Minibinder design against a Parvimonas GNAT family acetyltransferase

The target is a GNAT family acetyltransferase from Parvimonas.

Target sequence: MIKLLTLEEIKNKKYEIAKIYKEVFKTDDSTADFLVTRIDESLGLNIIICGAFEEEKLIGFVYGVDFLKENWWAMQIDEKLPKGTDWYKNTFELNELAVLEKYQSKGYGKELMKCLIENFKGDKILLSTKKFENEKVINFYHKLGFKDLINPFEYPNGEYETSIVLYLNK

Starting minibinder: GKKTPEEIVEGQAEYLEKMVEKIEDLSAKAIRRFGVYFIAYLYMVADERPDAKEEIHGFIEKVMEKIEELAEEAEKREAAQ

The predicted pose of the binder on its target:
Amino acid sequence: MIKLLTLEEIKNKKYEIAKIYKEVFKTDDSTADFLVTRIDESLGLNIIICGAFEEEKLIGFVYGVDFLKENWWAMQIDEKLPKGTDWYKNTFELNELAVLEKYQSKGYGKELMKCLIENFKGDKILLSTKKFENEKVINFYHKLGFKDLINPFEYPNGEYETSIVLYLNK
Amino acid sequence: GKKTPEEIVEGQAEYLEKMVEKIEDLSAKAIRRFGVYFIAYLYMVADERPDAKEEIHGFIEKVMEKIEELAEEAEKREAAQ
Repeated sequence: MIKLLTLEEIKNKKYEIAKIYKEVFKTDDSTADFLVTRIDESLGLNIIICGAFEEEKLIGFVYGVDFLKENWWAMQIDEKLPKGTDWYKNTFELNELAVLEKYQSKGYGKELMKCLIENFKGDKILLSTKKFENEKVINFYHKLGFKDLINPFEYPNGEYETSIVLYLNK
Repeated sequence: GKKTPEEIVEGQAEYLEKMVEKIEDLSAKAIRRFGVYFIAYLYMVADERPDAKEEIHGFIEKVMEKIEELAEEAEKREAAQ
């Protein structure tokens, strides 16, 4: 079952969300606990969180927020955004998509993305993902209608992976 | 080339210094949101560079302090209006 979470449900489930994040991205408690802080600080940005449930257990999620010029990620990509579109109008940024490994490749990721696309306020979604050795994920987004916007993208200060920025226009 | 843990932190500190000029006049809430997402990025860098994890985590604490300083100054401006 796929569900758009209410604000009350977000507050109640943010720790479960962080646990899924830790498992999927194979990271530590510090990083996962900080996702709770990220969610809390995003509540004023028209946050959308959709959850995937198997027998009432949360097994995946997607979340995003308004894409605003003052947001950190907007400042990272701003110089590379193509001219001719107002990217700061009616635009959403996808922050995380995760499905527990046991439940991957069963359609949950697609249904989570459909829930997000149907419920965000606006007409554009931006995201970034790993560029190399990531063909399945990139193809997943392409099949949903996302197109390359910035390829490649290197974070300005980064010892972080080479990325690709994708966009969807409704 | 491969940056040392110290060079990674130095580069991120230089980035923060540049960004202060861009964010210091924003609302307190926008400053805190910037900080949270920058810190999230720093945690991801630490995952990619486990040899630098301790240094990066130490720098995160300094980022938290700087962000709160800027946000408190923004709150004073907002209260004066």

All structures here are computer models, and the effects on binding are predicted from them rather than measured.

The first candidate, A30G+F38L+Y41M, ties with the starting design on predicted affinity and is not kept. Binder Gly30 gives up a faint contact with target Glu70, and Leu38 only grazes target Trp72, where phenylalanine packed. Binder Met41 loses target Tyr155 but still lies against Trp72 and Tyr160, so a long, flexible hydrophobic chain may stand in for the ring.

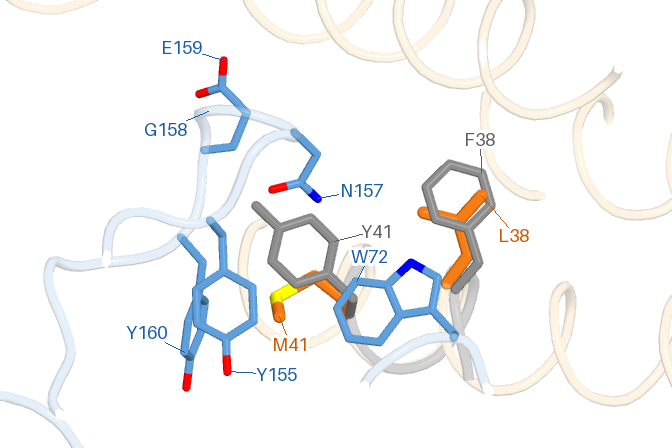
Y41M and F38L near target Trp72, Tyr155 and Tyr160, with old side chains gray, new ones orange and target residues blue. The close-ups each come from a single predicted structure, whose polar contacts are dashed; some don't hold up in repeat predictions, and the text doesn't count them.

In the M44K variant, the predicted interaction with the target is strengthened, and this becomes the current lead. Methionine at this point on the binder's second helix simply packed against target Tyr160. Lysine keeps that packing and adds a salt bridge to target Glu96, which probably outweighs having the positive target Arg38 nearby.

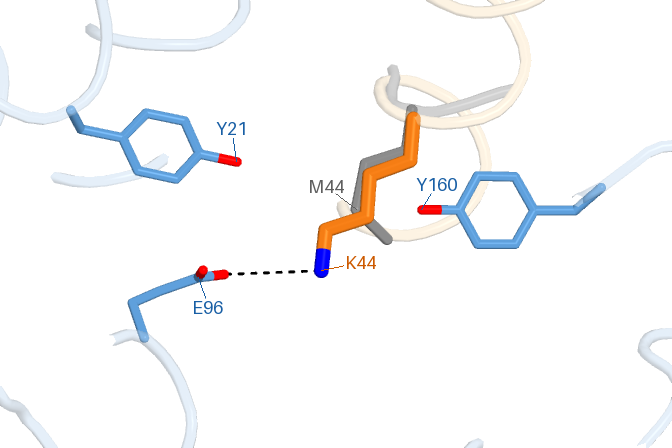
M44K with target Tyr21, Glu96 and Tyr160.

Relative to the current lead, I8Y does not appreciably alter the predicted association and is set aside. Ile8, on the binder's first helix, packs against target Glu159, whereas tyrosine merely brushes Asn157 and Glu159. The larger ring finds no snug site on this polar loop.

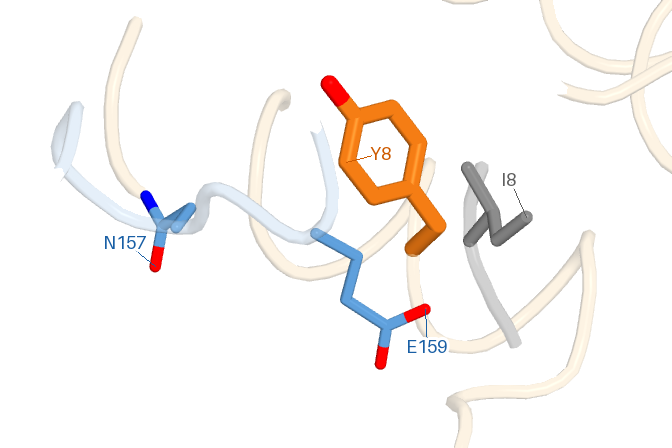
I8Y with target Asn157 and Glu159.

Against the current lead, Q12F+F38L+E48R wins on predicted affinity, and all three edits are carried forward. Binder Glu48 sat beside a like charge, target Glu161. Arginine turns that pairing into a salt bridge and also hydrogen-bonds to target Tyr160. Binder Phe12 packs on target Asn157, which glutamine hardly reached, and Leu38 maintains contact with target Trp72. The charge reversal is an appealing explanation, but its share is not isolated.

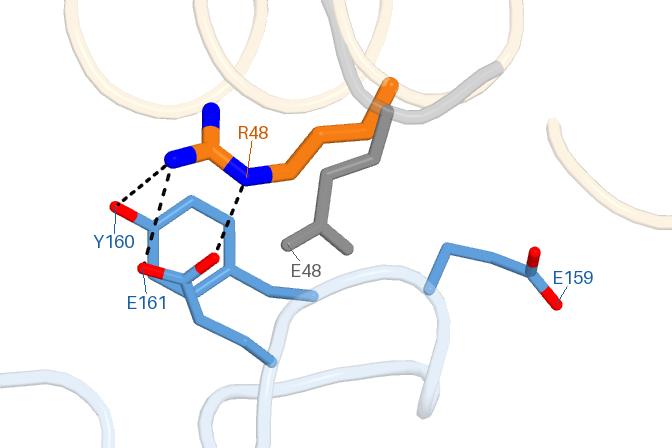
E48R with target Glu159, Tyr160 and Glu161.

With F12A+K44Y, the modelled interaction is greatly weakened, and the current lead stays. Binder Ala12 has no steady contact with the target, and hydrogen bonds from binder Lys3 and the Ile8 backbone to target Asn157 also disappear. Binder Tyr44 packs on target Tyr160 but cannot form the salt bridge to Glu96. Either edit could be responsible.

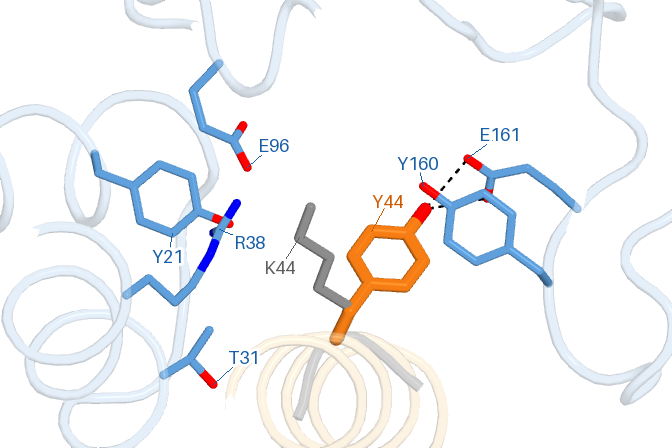
K44Y with target residues including Arg38, Glu96 and Tyr160.

F34L+Y41V weakens the predicted association relative to the current lead and is dropped. Binder Phe34 rested on target Trp72 and Met75, while leucine shifts to Glu70 and Asn71. Binder Tyr41 spanned target Trp72, Tyr155, Pro156 and Tyr160 and hydrogen-bonded to the Pro156 backbone, but valine reaches only Trp72. Both edits give up hydrophobic contact, which likely explains the loss.

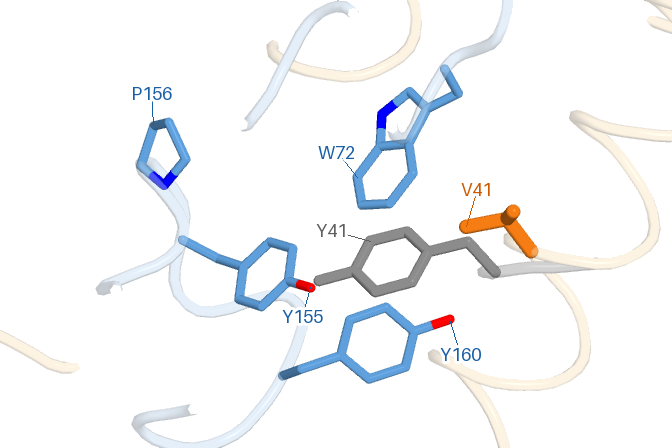
Y41V with target Trp72, Tyr155, Pro156 and Tyr160.

K3F+Y41W ties with the current lead on computed affinity and is not adopted. Binder Trp41 covers the same target residues as tyrosine without the hydrogen bond to Pro156, suggesting that this pocket accepts a larger ring. Near the binder's N terminus, Phe3 loses lysine's hydrogen bonds to target Asn157 and scarcely meets Glu159, though the binder Gly11 backbone picks up a bond to Asn157.

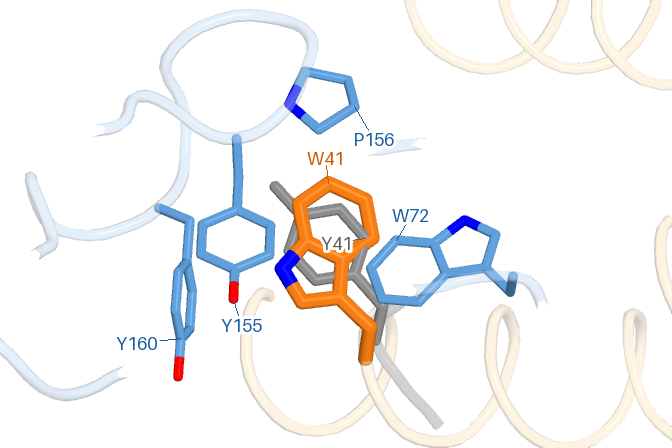
Y41W with target Trp72, Tyr155, Pro156 and Tyr160.

In the F34I+K53N variant, the predicted interaction is preserved, so the current lead is unchanged. Unlike leucine earlier, binder Ile34 stays on target Trp72 and Met75, and it also reaches Glu70. Asn53, on the binder's third helix, gives up the salt bridge to target Asp28, so that bridge appears dispensable in this combination.

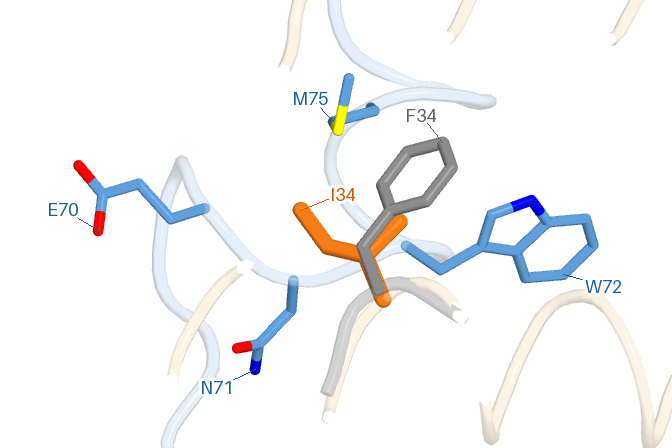
F34I with target Glu70, Asn71, Trp72 and Met75.

Relative to the current lead, K3P+V36S weakens the modelled association and is discarded. Binder Val36 sits against Phe34, Thr37, Arg38 and Glu41 on a target helix. Serine hydrogen-bonds to Glu41 but packs only on Phe34, perhaps a poor trade for the lost nonpolar surface. Binder Pro3 also forfeits the hydrogen bonds to target Asn157, although the Phe3 candidate lost those and still tied.

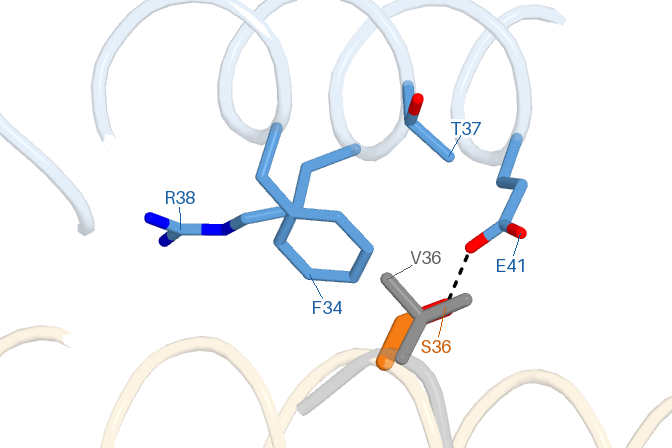
V36S with target Phe34, Thr37, Arg38 and Glu41.

Against the current lead, V36L+Y41V loses heavily on predicted affinity and is not kept. Binder Leu36 retains valine's partners except target Thr37. Binder Val41 touches target Trp72 and Tyr160 but misses Tyr155 and Pro156, and binder Leu38 and Ala40 come away from target Trp72 and Phe34, respectively. Both Val41 candidates so far lose, hinting that valine is too short here, though neither tests it alone.

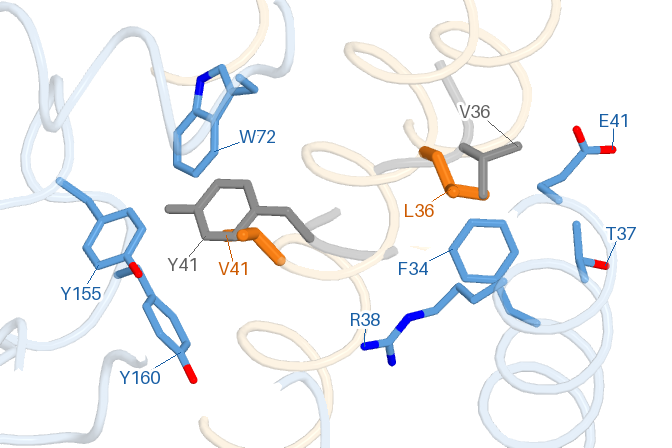
V36L and Y41V with target residues including Phe34, Thr37, Trp72 and Tyr155.

With R33T, the computed interaction is essentially preserved, and the current lead remains. Binder Arg33 packed on target Leu45, while the shorter threonine meets target Leu68 and Asn71 instead. One modest contact seems to substitute for another, with no evident need for the positive charge.

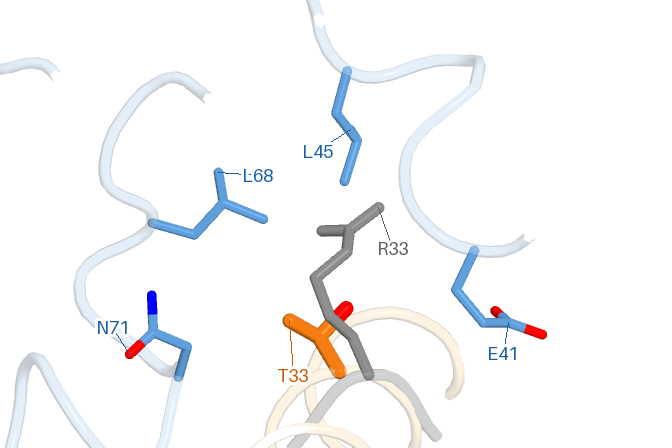
R33T with target Glu41, Leu45, Leu68 and Asn71.

A40Q+Y41L sharply weakens the predicted association compared with the current lead and is set aside. Binder Ala40 fitted against target Phe34 and Arg38. Glutamine hydrogen-bonds to Arg38 but leaves Phe34. Binder Leu41 keeps target Tyr155, Pro156 and Tyr160 but loses Trp72, as does binder Leu38, and binder Phe34 parts from target Met75. The hydrophobic center of the interface appears to loosen, through either edit or both.

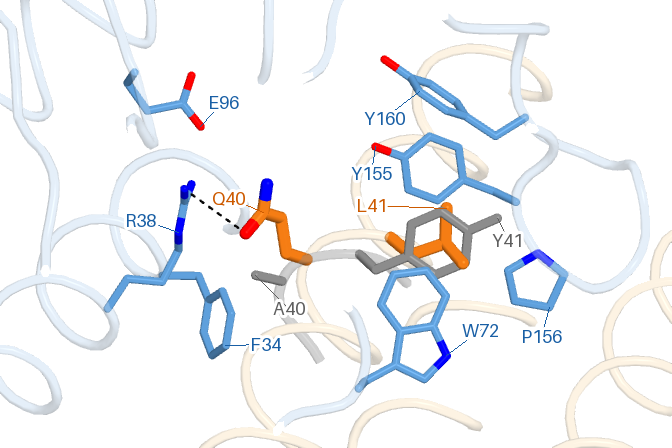
Y41L and A40Q with target residues including Phe34, Arg38, Trp72 and Tyr160.

Against the current lead, G11E+Y41F+R48Y ties on predicted affinity and is not carried forward. Binder Phe41 keeps all of tyrosine's packing, suggesting that the ring matters more than the hydroxyl. Binder Tyr48 exchanges arginine's salt bridge and hydrogen bond for packing along target Glu159, Tyr160 and Glu161. Binder Glu11, like glycine before it, only skims target Asn157.

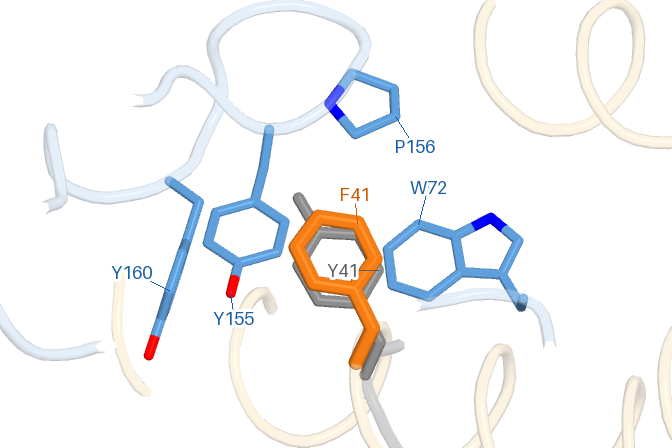
Y41F with target Trp72, Tyr155, Pro156 and Tyr160.

In the F34M+Y43E variant, the modelled interaction is weakened, and the current lead stands. Binder Met34 holds on to target Trp72 and Met75 and adds Glu70 and Asn71, which makes the other edit the likelier cause. Binder Tyr43 lay across target Ser30, Thr31 and Phe34. Glutamate hydrogen-bonds to Ser30, but it abandons Phe34 and brings a negative charge close to target Asp28.

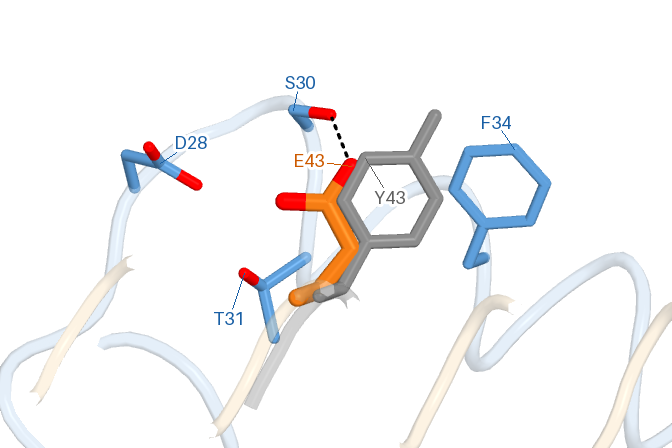
Y43E with target Asp28, Ser30, Thr31 and Phe34.

Relative to the current lead, Y37Q+Y41F strengthens the predicted association, and both edits are carried forward. Binder Tyr37 packed among target Asn71, Trp72, Trp73 and Glu93 and hydrogen-bonded to Glu93. Glutamine keeps that bond and the Trp72 packing, and its amide adds hydrogen bonds to the backbone of Trp72 and Trp73. Binder Phe41 again preserves tyrosine's packing. The new backbone bonds plausibly explain the gain, although Y37Q is not tested alone.

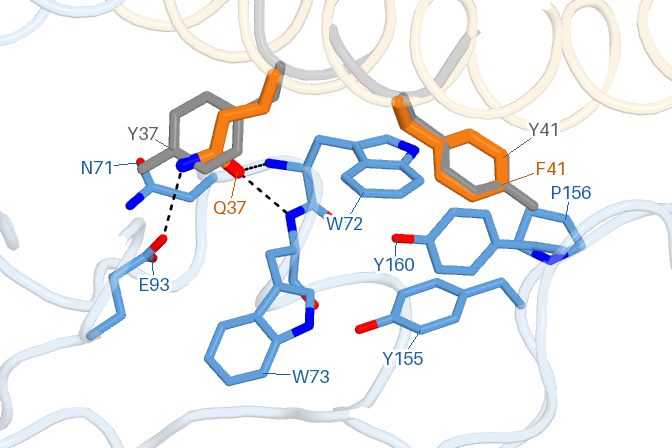
Y37Q and Y41F with target residues including Trp72, Trp73, Glu93 and Tyr155.

Y15L+L38N+Y43Q loses to the current lead by a wide margin on predicted affinity and is dropped. Binder Tyr15 hydrogen-bonded to target Trp72 and Gln76, which leucine cannot do, and only packing on Trp72 is left at that position. Binder Asn38 gains a bond to the Trp72 backbone but puts a polar group against a hydrophobic patch. Binder Gln43 keeps target Thr31 and Phe34 but loses Ser30. The cost cannot be assigned to any one edit.

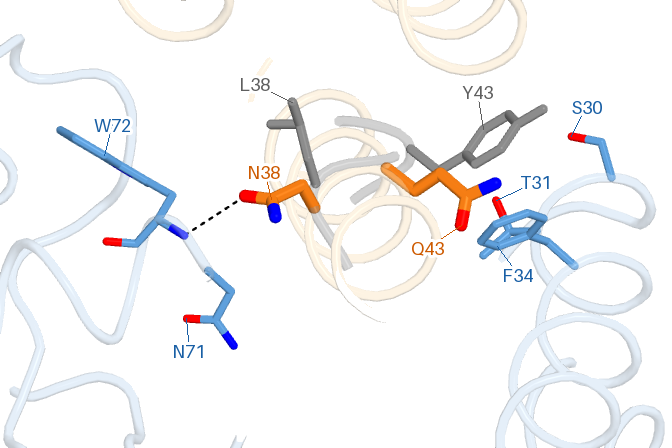
Y43Q and L38N with target residues including Ser30, Thr31, Phe34 and Trp72.

In the A40D+K44A+D47E variant, the predicted interaction is preserved, and the edits are not kept. Binder Ala44 packs on target Tyr160 and loses both the Glu96 salt bridge and the repulsion from Arg38. Binder Asp40 forms a salt bridge with target Arg38 and stays on Phe34, though it lies near the negative Glu96. Binder Glu47 largely reproduces aspartate's contacts with target Thr27, Asp28 and Thr31. One salt bridge may be compensating for the other.

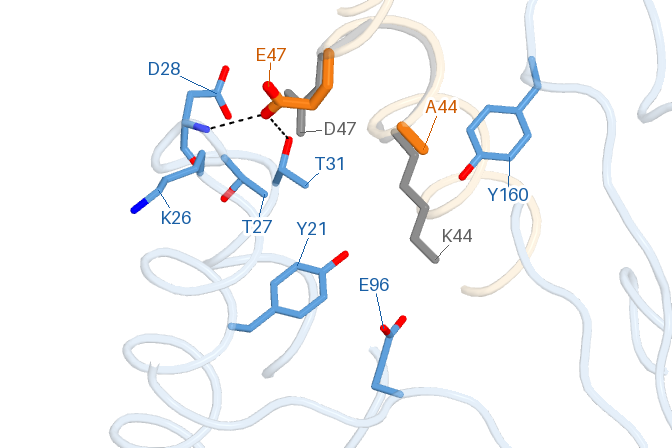
D47E and K44A with target residues including Thr27, Asp28, Glu96 and Tyr160.

The best design overall carries Q12F+Y37Q+F38L+Y41F+M44K+E48R. It is predicted to bind far better than the starting design, and its interface is modelled with confidence.

Final minibinder: GKKTPEEIVEGFAEYLEKMVEKIEDLSAKAIRRFGVQLIAFLYKVADRRPDAKEEIHGFIEKVMEKIEELAEEAEKREAAQ

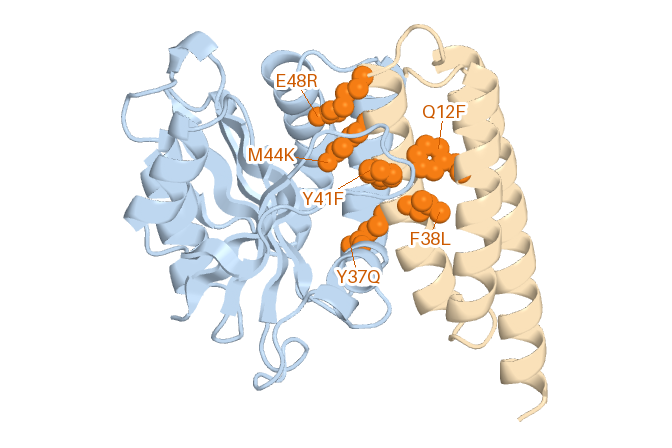
The whole final complex, with the target pale blue, the binder pale orange and side chains that differ from the start as orange spheres.

The predictions favor a binder whose second helix covers the target's hydrophobic surfaces around Trp72 and Phe34. Binder position 41 does well with an aromatic ring spanning target Trp72, Tyr155, Pro156 and Tyr160, and methionine is tolerated in one combination. Positions 34 and 38 suit hydrophobic side chains that stay on target Trp72, with 34 also reaching Met75. Val36, Ala40 and Tyr43 of the binder cover target Phe34, while on the first helix Phe12 packs on target Asn157 and Tyr15 hydrogen-bonds to Trp72 and Gln76.

Polar side chains are favored where they have a matching partner: glutamine at binder position 37 for the target's Trp72 and Trp73 backbone, lysine at 44 for target Glu96, and arginine at 48 for target Glu161. Only the lysine's benefit is isolated, and candidates lacking either salt bridge can tie when other contacts replace it. Binder positions 3, 8, 11, 33 and 53 appear more forgiving.

The models argue against valine or leucine at binder position 41, replacing the rings at 12, 15 or 43 with the smaller side chains tried, and an acid at 43 beside target Asp28. They also disfavor trading packing for a hydrogen bond at 36 or 40. Each of these cautions comes from combined edits, so the individual costs remain uncertain.